# Antibody variants against Sodalis glossinidius TusB

Target, protein TusB from Sodalis glossinidius: MLYTLSRSPYACDLAALLRIAQHGDDLLLLSDGVIAGLTGSPAACALGASPLTLHALENDIVARGLSAHLSPNIAIISYTDFVRLTEKQPQQMAW

Starting antibody Fv, numbered sequentially along each chain: VH: QVQLVQSGAEVKKPGASVKVSCKASGYTFTSHLLHWVRQAPGQGLEWMGYILPSGGYTKYAQNFQDRVTMTRDTSISTAYMELSRLRSDDTAVYYCARLPILGSDSGGPVYWGQGTTVTVSS VL: DIVMSQSPSSLSASVGDRVTITCKSSQSVLYKRLNKYLLAWYQQKPGKSPKLLIYWASNRQSGVPDRFSGSGSGTDFTLTISSLQPEDFATYYCQQAYENYTFGQGTKLEIK

Backbone model:
């Protein structure tokens, strides 16, 4: 399963996502959702403890000034990499 | 158009606290780090810390960690910096700022508030 | 914290001069994940907020004149003003954003 998060993790039920997440699932952080990757933040800690493989769009990180503050266990990916991820995980859910 | 509008000047006695406000407009307040930087008269810029308004996560510079508290009210897009146990060497202009060094082209340029003068004197 | 050391602390120059200001960080500020140096240069005039000139060590911010340029790598960085103008007399700061945020102590550029 590919999950996408495009809104603040503090404005949605992140805990529910973490309860259903399984090894082999991907989470893409994009738009405002990239703030979930802020190193040391509650959302980044919770995601880092999960079985999810974590990705964030480079452009959205850069736009918000988060580059050097992004948790190291979150892969920074291009839009092209995002397209590949959607091909790998044909089932997707916007969280 | 991004604007950061700060509260007015403050005069305080040693040992008191000060709380400076910073009202943001023209961007998504909750999705960008907001920094606090001060500058004592005739001195350089000193970074104090940042807040992520969504969730309220903070990181403080080591030399302020015991005395500074950064908060926000997302309903009015306003950040706050409170500095306690004031000393005469806390006399400075205090700025709030968006400091997105990397890739600010997409998120807009660096923005600074107009500054708030805090004077600590007996 | 990463210490930023600027040199010189003050400088007197004439209009038309080429000016070079240096900044040294106590450790690398290279963000390897994006291959970018997290190093910026600011200009500040008395009573005004700082203005961004250069980001990523060498990228000129939009609206900044071509006479301003940044260079450097590793821990050693420079700001160059190729032909000094009357409006360039100000204090200049380097700043790193690799680990927390720290500013150099400033370089005051005065008219000779």
């Amino acid at each position: 399963m590919l999950y996408t998060l495009s809104r603040s993790p503090y404005a949605c039920d992140l805990a529910a996502l973490l309860r259903i997440a399984q090894h082999g699932d991907d989470l893409l952080l994009l738009s405002d959702g990239v703030i979930a990757g802020l190193t040391g933040s509650p959302a980044a800690c919770a995601l880092g403890a999960s079985p999810l493989t974590l990705h964030a769009l480079e452009n959205d990180i850069v736009a918000r000034g988060l580059s050097a503050h992004l948790s190291p266990n979150i892969a920074i990916i291009s839009y092209t990499d995002f397209v590949r991820l959607t091909e790998k995980q044909p089932q997707q859910m916007a969280w | 158009q991004v604007q950061l509008v700060q509260s007015g000047a403050e005069v305080k006695k040693p040992g008191a606290s000060v709380k400076v406000s910073c009202k943001a407009s023209g961007y998504t307040f909750t999705s960008h780090l907001l920094h606090w930087v001060r500058q004592a008269p005739g001195q350089g810029l000193e970074w104090m810390g940042y807040i992520l308004p969504s969730g309220g996560y903070t990181k403080y510079a080591q030399n302020f960690q015991d005395r500074v508290t950064m908060t926000r009210d997302t309903s009015i897009s306003t950040a706050y910096m409170e500095l306690s146990r004031l000393r005469s060497d806390d006399t400075a202009v205090y700025y709030c700022a968006r400091l997105p060094i990397l890739g600010s082209d997409s998120g807009g340029p660096v923005y600074w508030g107009q500054g708030t003068t805090v004077t600590v004197s007996s | 914290d990463i210490v930023m050391s600027q040199s010189p602390s003050s400088l007197s120059a004439s209009v038309g001069d080429r000016v070079t200001i240096t900044c040294k960080s106590s450790q690398s500020v290279l963000y390897k994940r994006l291959n970018k140096y997290l190093l910026a240069w600011y200009q500040q005039k008395p009573g005004k907020s700082p203005k961004l000139l250069i980001y990523w060590a060498s990228n000129r911010q939009s609206g900044v004149p071509d006479r301003f340029s940044g260079s450097g790598s590793g821990t050693d960085f420079t700001l160059t003003i190729s032909s000094l103008q009357p409006e360039d007399f100000a204090t200049y700061y380097c700043q790193q954003a690799y680990e927390n945020y720290t500013f150099g102590q400033g370089t005051k550029l005065e008219i000779k």

Every structure and every change in binding was predicted, not measured.

## Round 1: heavy-chain Gly55Met and Tyr57Gln, light-chain Trp56Val and Tyr101Thr

With these four mutations, predicted binding deteriorated sharply relative to the running best, the starting design. Heavy-chain Tyr57 had rested against target Leu38, Gly40 and Ser41, while Gly55 grazed target Tyr10. Light-chain Trp56 had covered target Val62, and light-chain Tyr101 had hydrogen-bonded to target His69. The variant could not be placed reliably. Losing so much aromatic surface was a plausible cause, though no single mutation could be blamed.

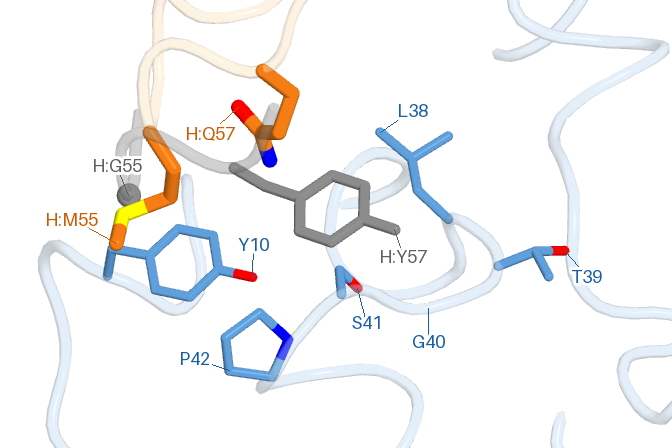
Heavy-chain Tyr57Gln and Gly55Met with target Tyr10 and Leu38 to Pro42, showing old side chains in gray, new ones in orange and target residues in blue. The close-ups each come from a single predicted structure, whose polar contacts are dashed; the description keeps to bonds found in a majority of the models.

## Round 2: heavy-chain Ser54Glu

Heavy-chain Ser54Glu roughly retained the computed affinity of the running best. Glutamate kept serine's hydrogen bond to target Ser8, and its longer side chain also lay against target Ser8, Tyr10 and Ile35. Losses elsewhere, including the hydrogen bond from light-chain Tyr101 to target His69, may have offset the gains. The mutation was not kept.

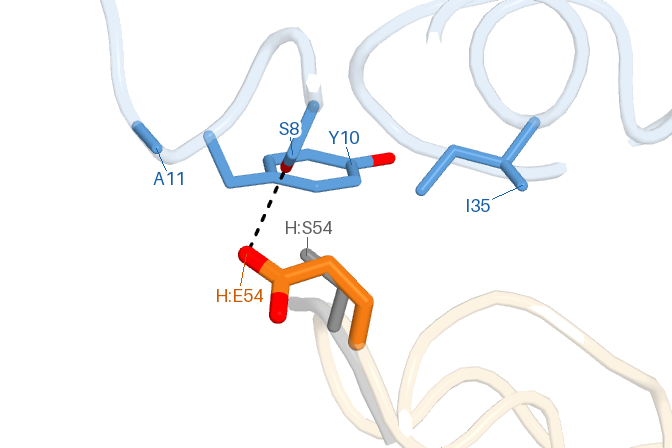
Heavy-chain Ser54Glu with target Ser8, Tyr10, Ala11 and Ile35.

## Round 3: heavy-chain Leu52Phe

With heavy-chain Leu52Phe applied, modelled binding was greatly reduced from the running best. Leucine, in CDR-H2, had nestled against the hydrophobic target residues Ile35 and Leu38, whereas phenylalanine yielded no dependable complex. Both side chains are nonpolar, so the larger, rigid ring probably had the wrong shape for this patch.

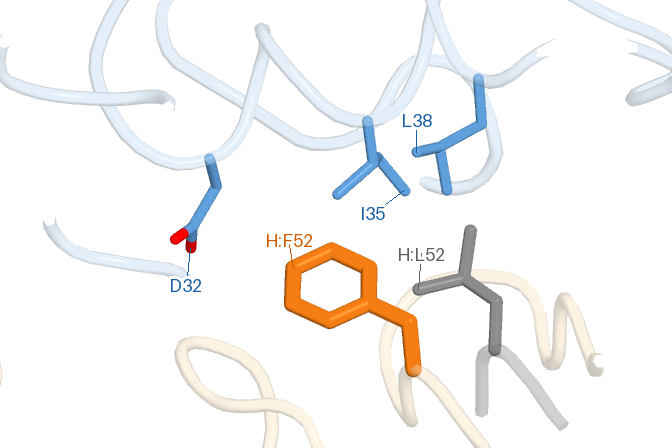
Heavy-chain Leu52Phe with target Asp32, Ile35 and Leu38.

## Round 4: heavy-chain Ser31Gln, His32Tyr, Gly55Tyr and Ser106Ile

The predicted affinity of this quadruple variant came out far behind the running best. Heavy-chain Ser31 had hydrogen-bonded to target Asp32, and heavy-chain His32 had leaned on target Arg64; the other two positions only brushed the target. Every replacement was larger, suggesting crowding, but the new arrangement was too uncertain to confirm it.

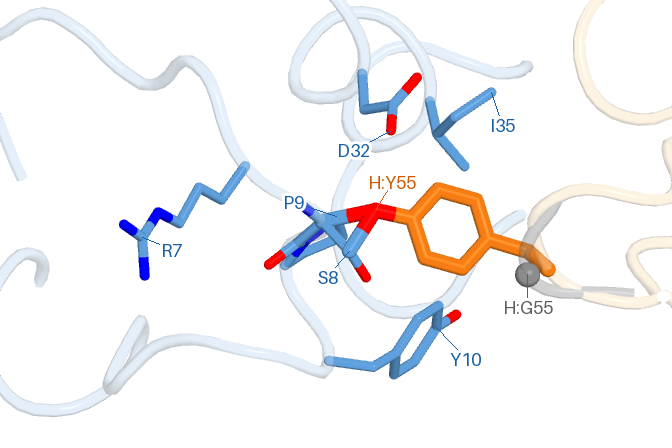
Heavy-chain Gly55Tyr with target Arg7 to Tyr10, Asp32 and Ile35, the old binder overlaid on the new pose.

## Round 5: heavy-chain Tyr57Arg and Ser106Ala, light-chain Tyr31Glu and Tyr98Thr

The variant carrying these mutations was expected to bind much more weakly than the running best. Light-chain Tyr31 had contacted target Ser67 and Ala68, hydrogen-bonding to the Ser67 backbone. Both it and heavy-chain Tyr57 traded a contacting ring for a charge, which is costly to bury without a partner. That explanation remained tentative, since no credible binding geometry emerged.

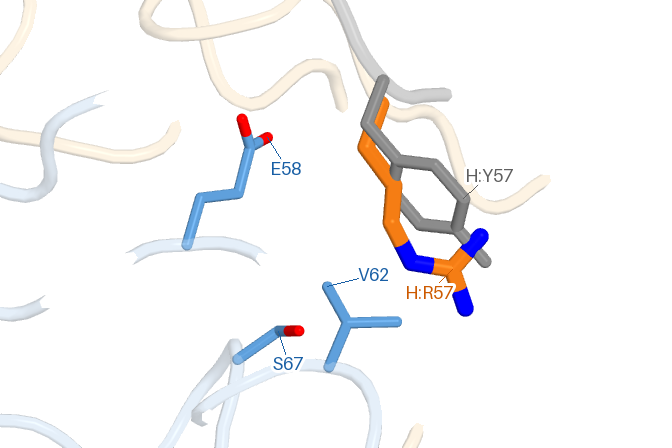
Heavy-chain Tyr57Arg with target Glu58, Val62 and Ser67, the old binder overlaid on the new pose.

## Round 6: light-chain Arg33Asn

Under light-chain Arg33Asn, the modelled interface became far weaker than that of the running best. This CDR-L1 arginine had hydrogen-bonded to the backbone of target Leu70, Ser71 and Ile74 and lain against Ile76. Arginine can donate to several backbone carbonyls at once. Asparagine probably lacked the reach, and its variant found no convincing placement.

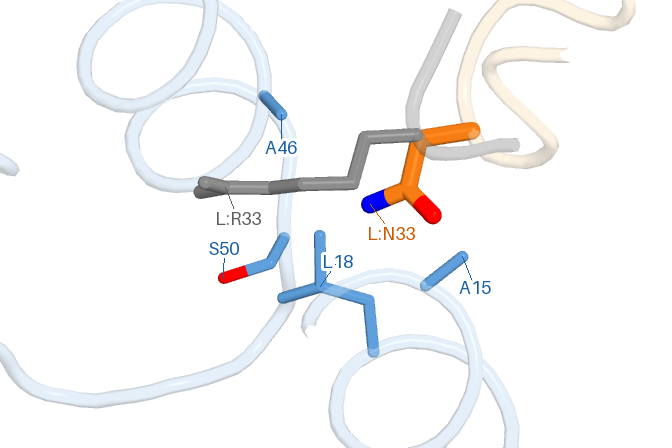
Light-chain Arg33Asn with target Ala15, Leu18, Ala46 and Ser50, the old binder overlaid on the new pose.

## Round 7: heavy-chain Gly103Gln and Ser106Val, light-chain Leu38Val and Tyr98Ile

After these four mutations, predicted binding persisted about unchanged, and the running best stood. In the heavy chain, Gln103 gained a faint contact with target Val62, while Val106 lost one with target Ala63. In the light chain, the shorter Val38 no longer reached target Ala68, which Ile98 grazed as tyrosine had. These positions appeared peripheral enough to tolerate this combination.

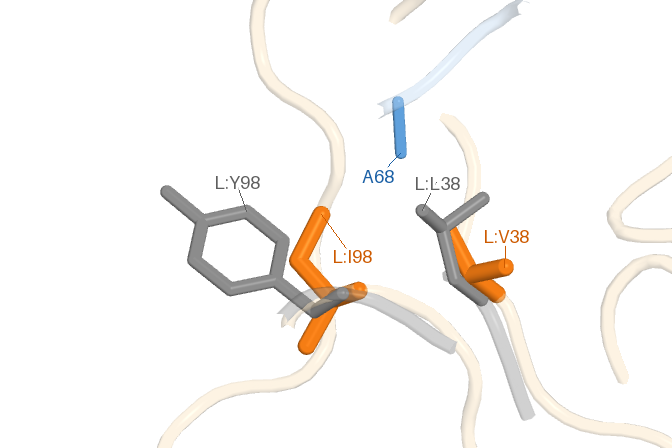
Light-chain Leu38Val and Tyr98Ile with target Ala68.

## Round 8: heavy-chain Ser31Lys and Ser54Asp, light-chain Arg33His and Leu38Phe

This set of mutations greatly diminished computed affinity versus the running best. The heavy-chain serines had hydrogen-bonded to target Asp32 and Ser8, respectively, and the variant's contacts could not be trusted. Histidine probably could not reproduce the hold of light-chain Arg33 on the target backbone, consistent with round 6, although the other mutations may have contributed.

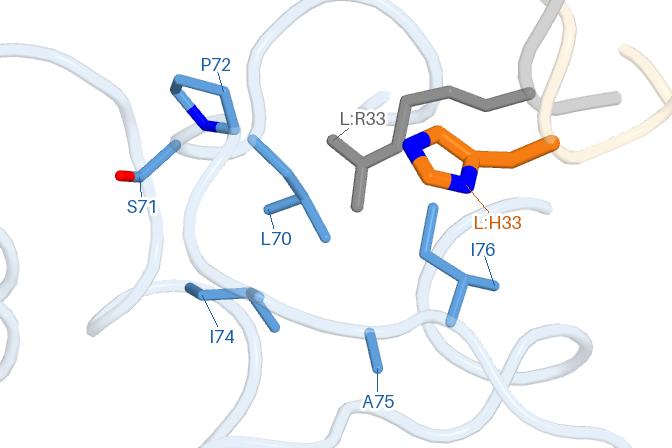
Light-chain Arg33His with target Leu70, Ser71, Pro72 and Ile74 to Ile76.

## Round 9: heavy-chain Gly55Tyr, Tyr57Met and Gly107Leu, light-chain Tyr98Phe

With these mutations applied, expected binding fell far below the running best. Heavy-chain Gly55 and Gly107 had only skimmed target Tyr10 and Ala63, but glycine allows loop conformations that other residues resist. Replacing them may have strained the loops, or removing heavy-chain Tyr57 may have cost its fit against target Leu38. No reliable complex was available to distinguish these ideas.

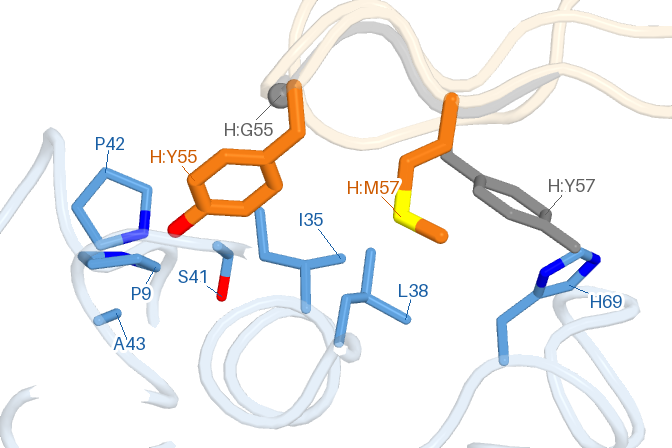
Heavy-chain Tyr57Met and Gly55Tyr with target residues including Pro9, Ile35 and Leu38, the old binder overlaid on the new pose.

## Round 10: heavy-chain Ser54Glu, Ile101Leu, Leu102Glu and Ser106Gly

The predicted affinity of this variant came out slightly ahead, and all four mutations were carried into the new running best. In CDR-H3, Leu102 had merely brushed target Val62, whereas Glu102 hydrogen-bonded to target Ser67. Heavy-chain Leu101 gained glancing contacts with target Val62, Ala63 and Gly65, and heavy-chain Gly106 made no lasting contact.

Heavy-chain Glu54 repeated its contacts from round 2. Because it had been neutral alone, the gain probably involved the CDR-H3 mutations, whose individual shares were not separated here.

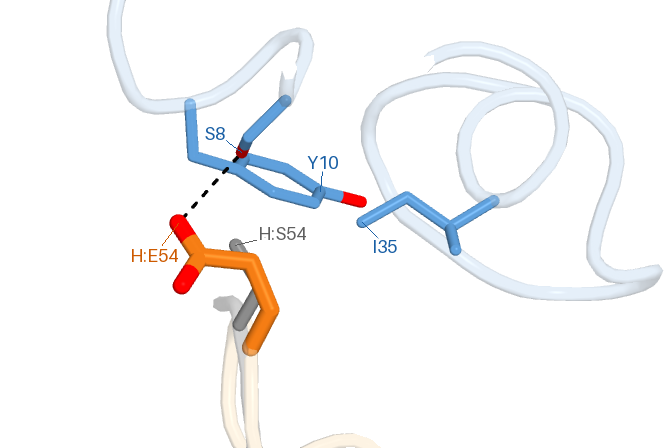
Heavy-chain Ser54Glu with target Ser8, Tyr10 and Ile35.

## Round 11: light-chain Arg33Leu

The light-chain Arg33Leu variant was predicted to bind far more weakly than the running best. Arginine had held the backbone of target Leu70, Ser71 and Ile74 while resting on Pro72 and Ile76. Leucine offered nonpolar surface but no side-chain donors, and gave no well-defined complex. Together with round 6, this suggested that both reach and hydrogen bonding mattered.

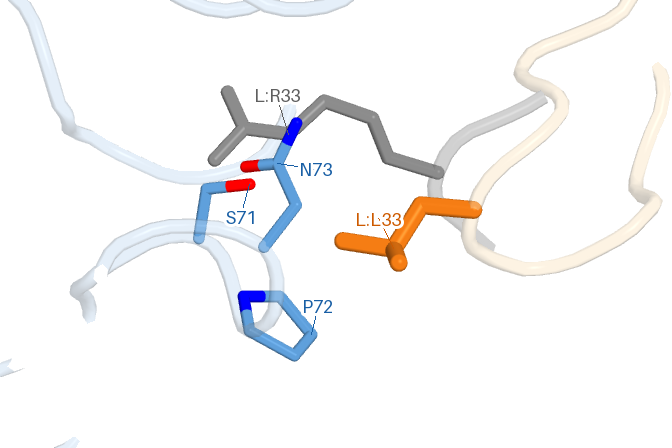
Light-chain Arg33Leu with target Ser71, Pro72 and Asn73, the old binder overlaid on the new pose.

## Round 12: heavy-chain Gly103Leu

Under heavy-chain Gly103Leu, the computed interface became weaker than that of the running best. Glycine had grazed target Val62, and leucine added only a faint touch on target Asn59. Elsewhere, CDR-H3 gained contacts with target Ala63, while heavy-chain Tyr57 lost target Leu38. These mixed changes did not clearly explain the decline.

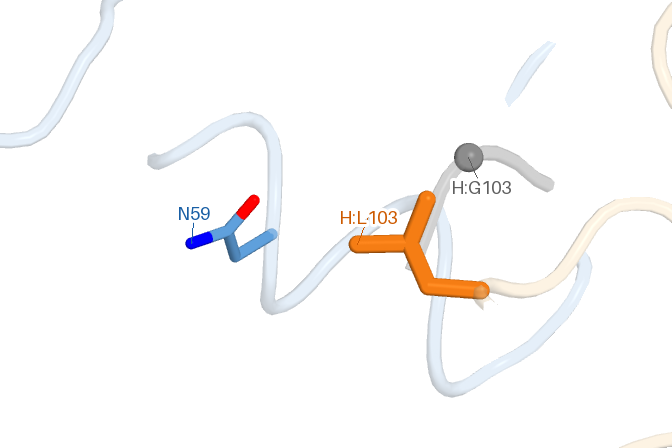
Heavy-chain Gly103Leu with target Asn59, the old binder overlaid on the new pose.

## Round 13: heavy-chain Glu102Leu

With heavy-chain Glu102Leu, predicted binding deteriorated steeply relative to the running best. Leucine could not supply glutamate's hydrogen bond to target Ser67, and the binder's placement became uncertain. The starting design had also carried leucine here yet trailed only slightly, so the dependence on glutamate probably reflected the other round 10 mutations.

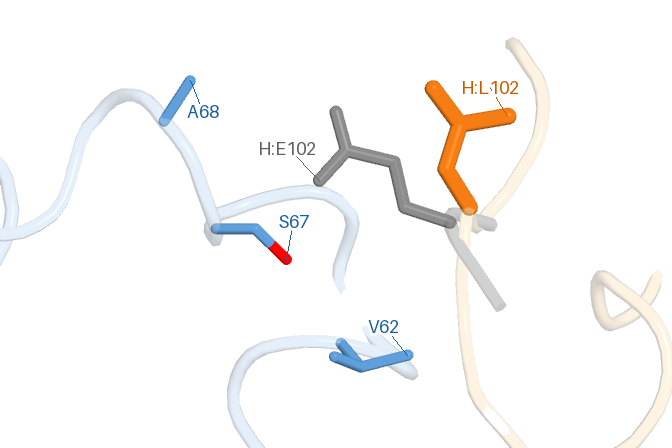
Heavy-chain Glu102Leu with target Val62, Ser67 and Ala68.

## Round 14: light-chain Tyr31His

Light-chain Tyr31His improved modelled affinity over the running best and was carried forward. Tyrosine had hydrogen-bonded to the backbone of target Ser67; the smaller histidine bonded to that of Ala68 and stayed against that residue. The binder shifted, bringing heavy-chain Glu102 into backbone-to-backbone hydrogen bonds with target Ser67 and Ala68, and heavy-chain His32 into a bond with the target Arg64 backbone. This reseating apparently outweighed the losses, which included the contacts between heavy-chain Ser31 and target Asp32.

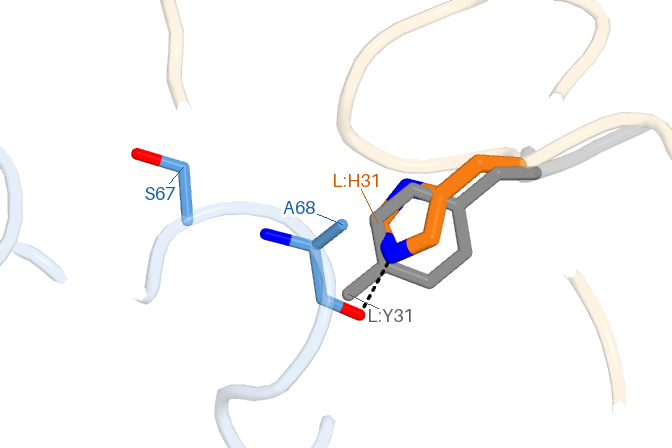
Light-chain Tyr31His with target Ser67 and Ala68, the old binder overlaid on the new pose.

## Round 15: heavy-chain Glu102Tyr

The expected affinity of the heavy-chain Glu102Tyr variant came out far behind the running best. Besides its backbone bonds, glutamate had touched and hydrogen-bonded to target His69. Tyrosine made only a hydrogen bond from its own backbone to target Ser67. As leucine had also fared badly, a flexible hydrogen-bond acceptor seemed to suit this target loop better than nonpolar or aromatic bulk.

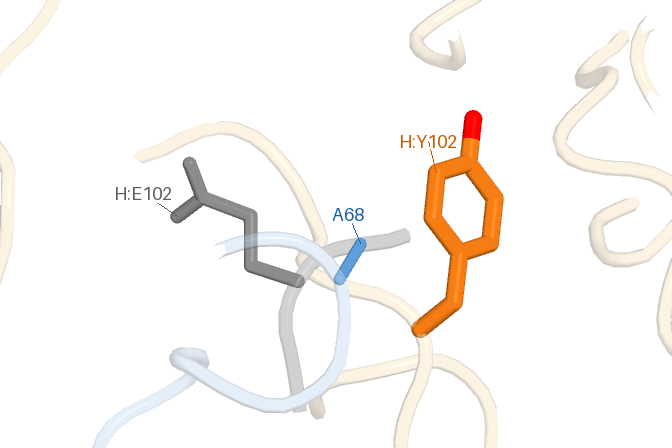
Heavy-chain Glu102Tyr with target Ala68, the old binder overlaid on the new pose.

## Round 16: heavy-chain Pro109Ser

The heavy-chain Pro109Ser variant was predicted to bind more tightly than the running best and replaced it. Neither residue made steady contact with the target, so the effect was presumably indirect: removing proline's backbone constraint may have let CDR-H3 settle differently. Heavy-chain Glu102 gained contact with target Gly65 and a hydrogen bond to the Leu66 backbone, while losing its backbone pairing with Ser67. Among other exchanges, heavy-chain Leu33 reached target Leu38.

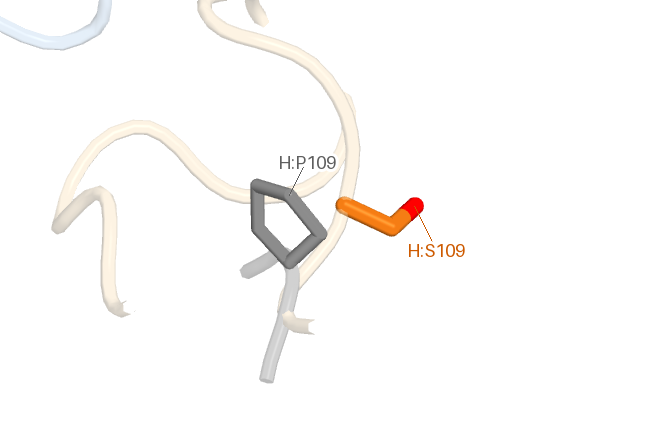
Heavy-chain Pro109Ser, with no target residue close enough to be drawn.

## The overall best design

The round 16 variant was the overall best, with predicted binding far better than the start. It carried heavy-chain Ser54Glu, Ile101Leu, Leu102Glu, Ser106Gly and Pro109Ser, plus light-chain Tyr31His, and its interface was modelled with confidence.

Final sequence: VH: QVQLVQSGAEVKKPGASVKVSCKASGYTFTSHLLHWVRQAPGQGLEWMGYILPEGGYTKYAQNFQDRVTMTRDTSISTAYMELSRLRSDDTAVYYCARLPLEGSDGGGSVYWGQGTTVTVSS VL: DIVMSQSPSSLSASVGDRVTITCKSSQSVLHKRLNKYLLAWYQQKPGKSPKLLIYWASNRQSGVPDRFSGSGSGTDFTLTISSLQPEDFATYYCQQAYENYTFGQGTKLEIK

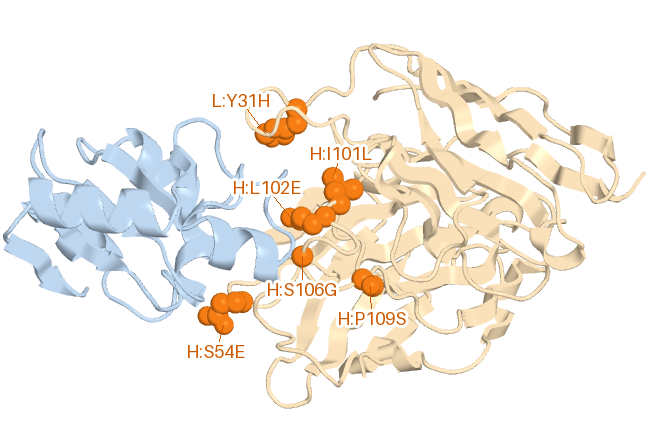
The whole final complex, with the target pale blue, the binder pale orange and side chains that differ from the start as orange spheres.

## What TusB wanted from a binder

The predictions favored polar anchors along the target loop from Gly65 to Ile74. Light-chain position 33 called for arginine, a long donor able to reach the target backbone. Heavy-chain position 102 did best with glutamate beside target Gly65 to Ser67. Nearby, light-chain position 31 preferred histidine to tyrosine against target Ala68, and light-chain Tyr101 hydrogen-bonded to target His69.

They also favored closely fitted nonpolar contact around target Ile35 and Leu38, supplied by heavy-chain Leu33, Leu52 and Tyr57, although only Leu52 was tested alone. Heavy-chain position 54 accepted serine or glutamate as a partner for target Ser8, and heavy-chain position 109 did better with serine than proline.

The predictions argued against shortening light-chain Arg33 and, in the heavy chain, against phenylalanine at 52, leucine or tyrosine at 102, and leucine at 103. Every combination that enlarged heavy-chain Gly55 or replaced heavy-chain Tyr57 also fared badly, a warning that rested only on grouped mutations.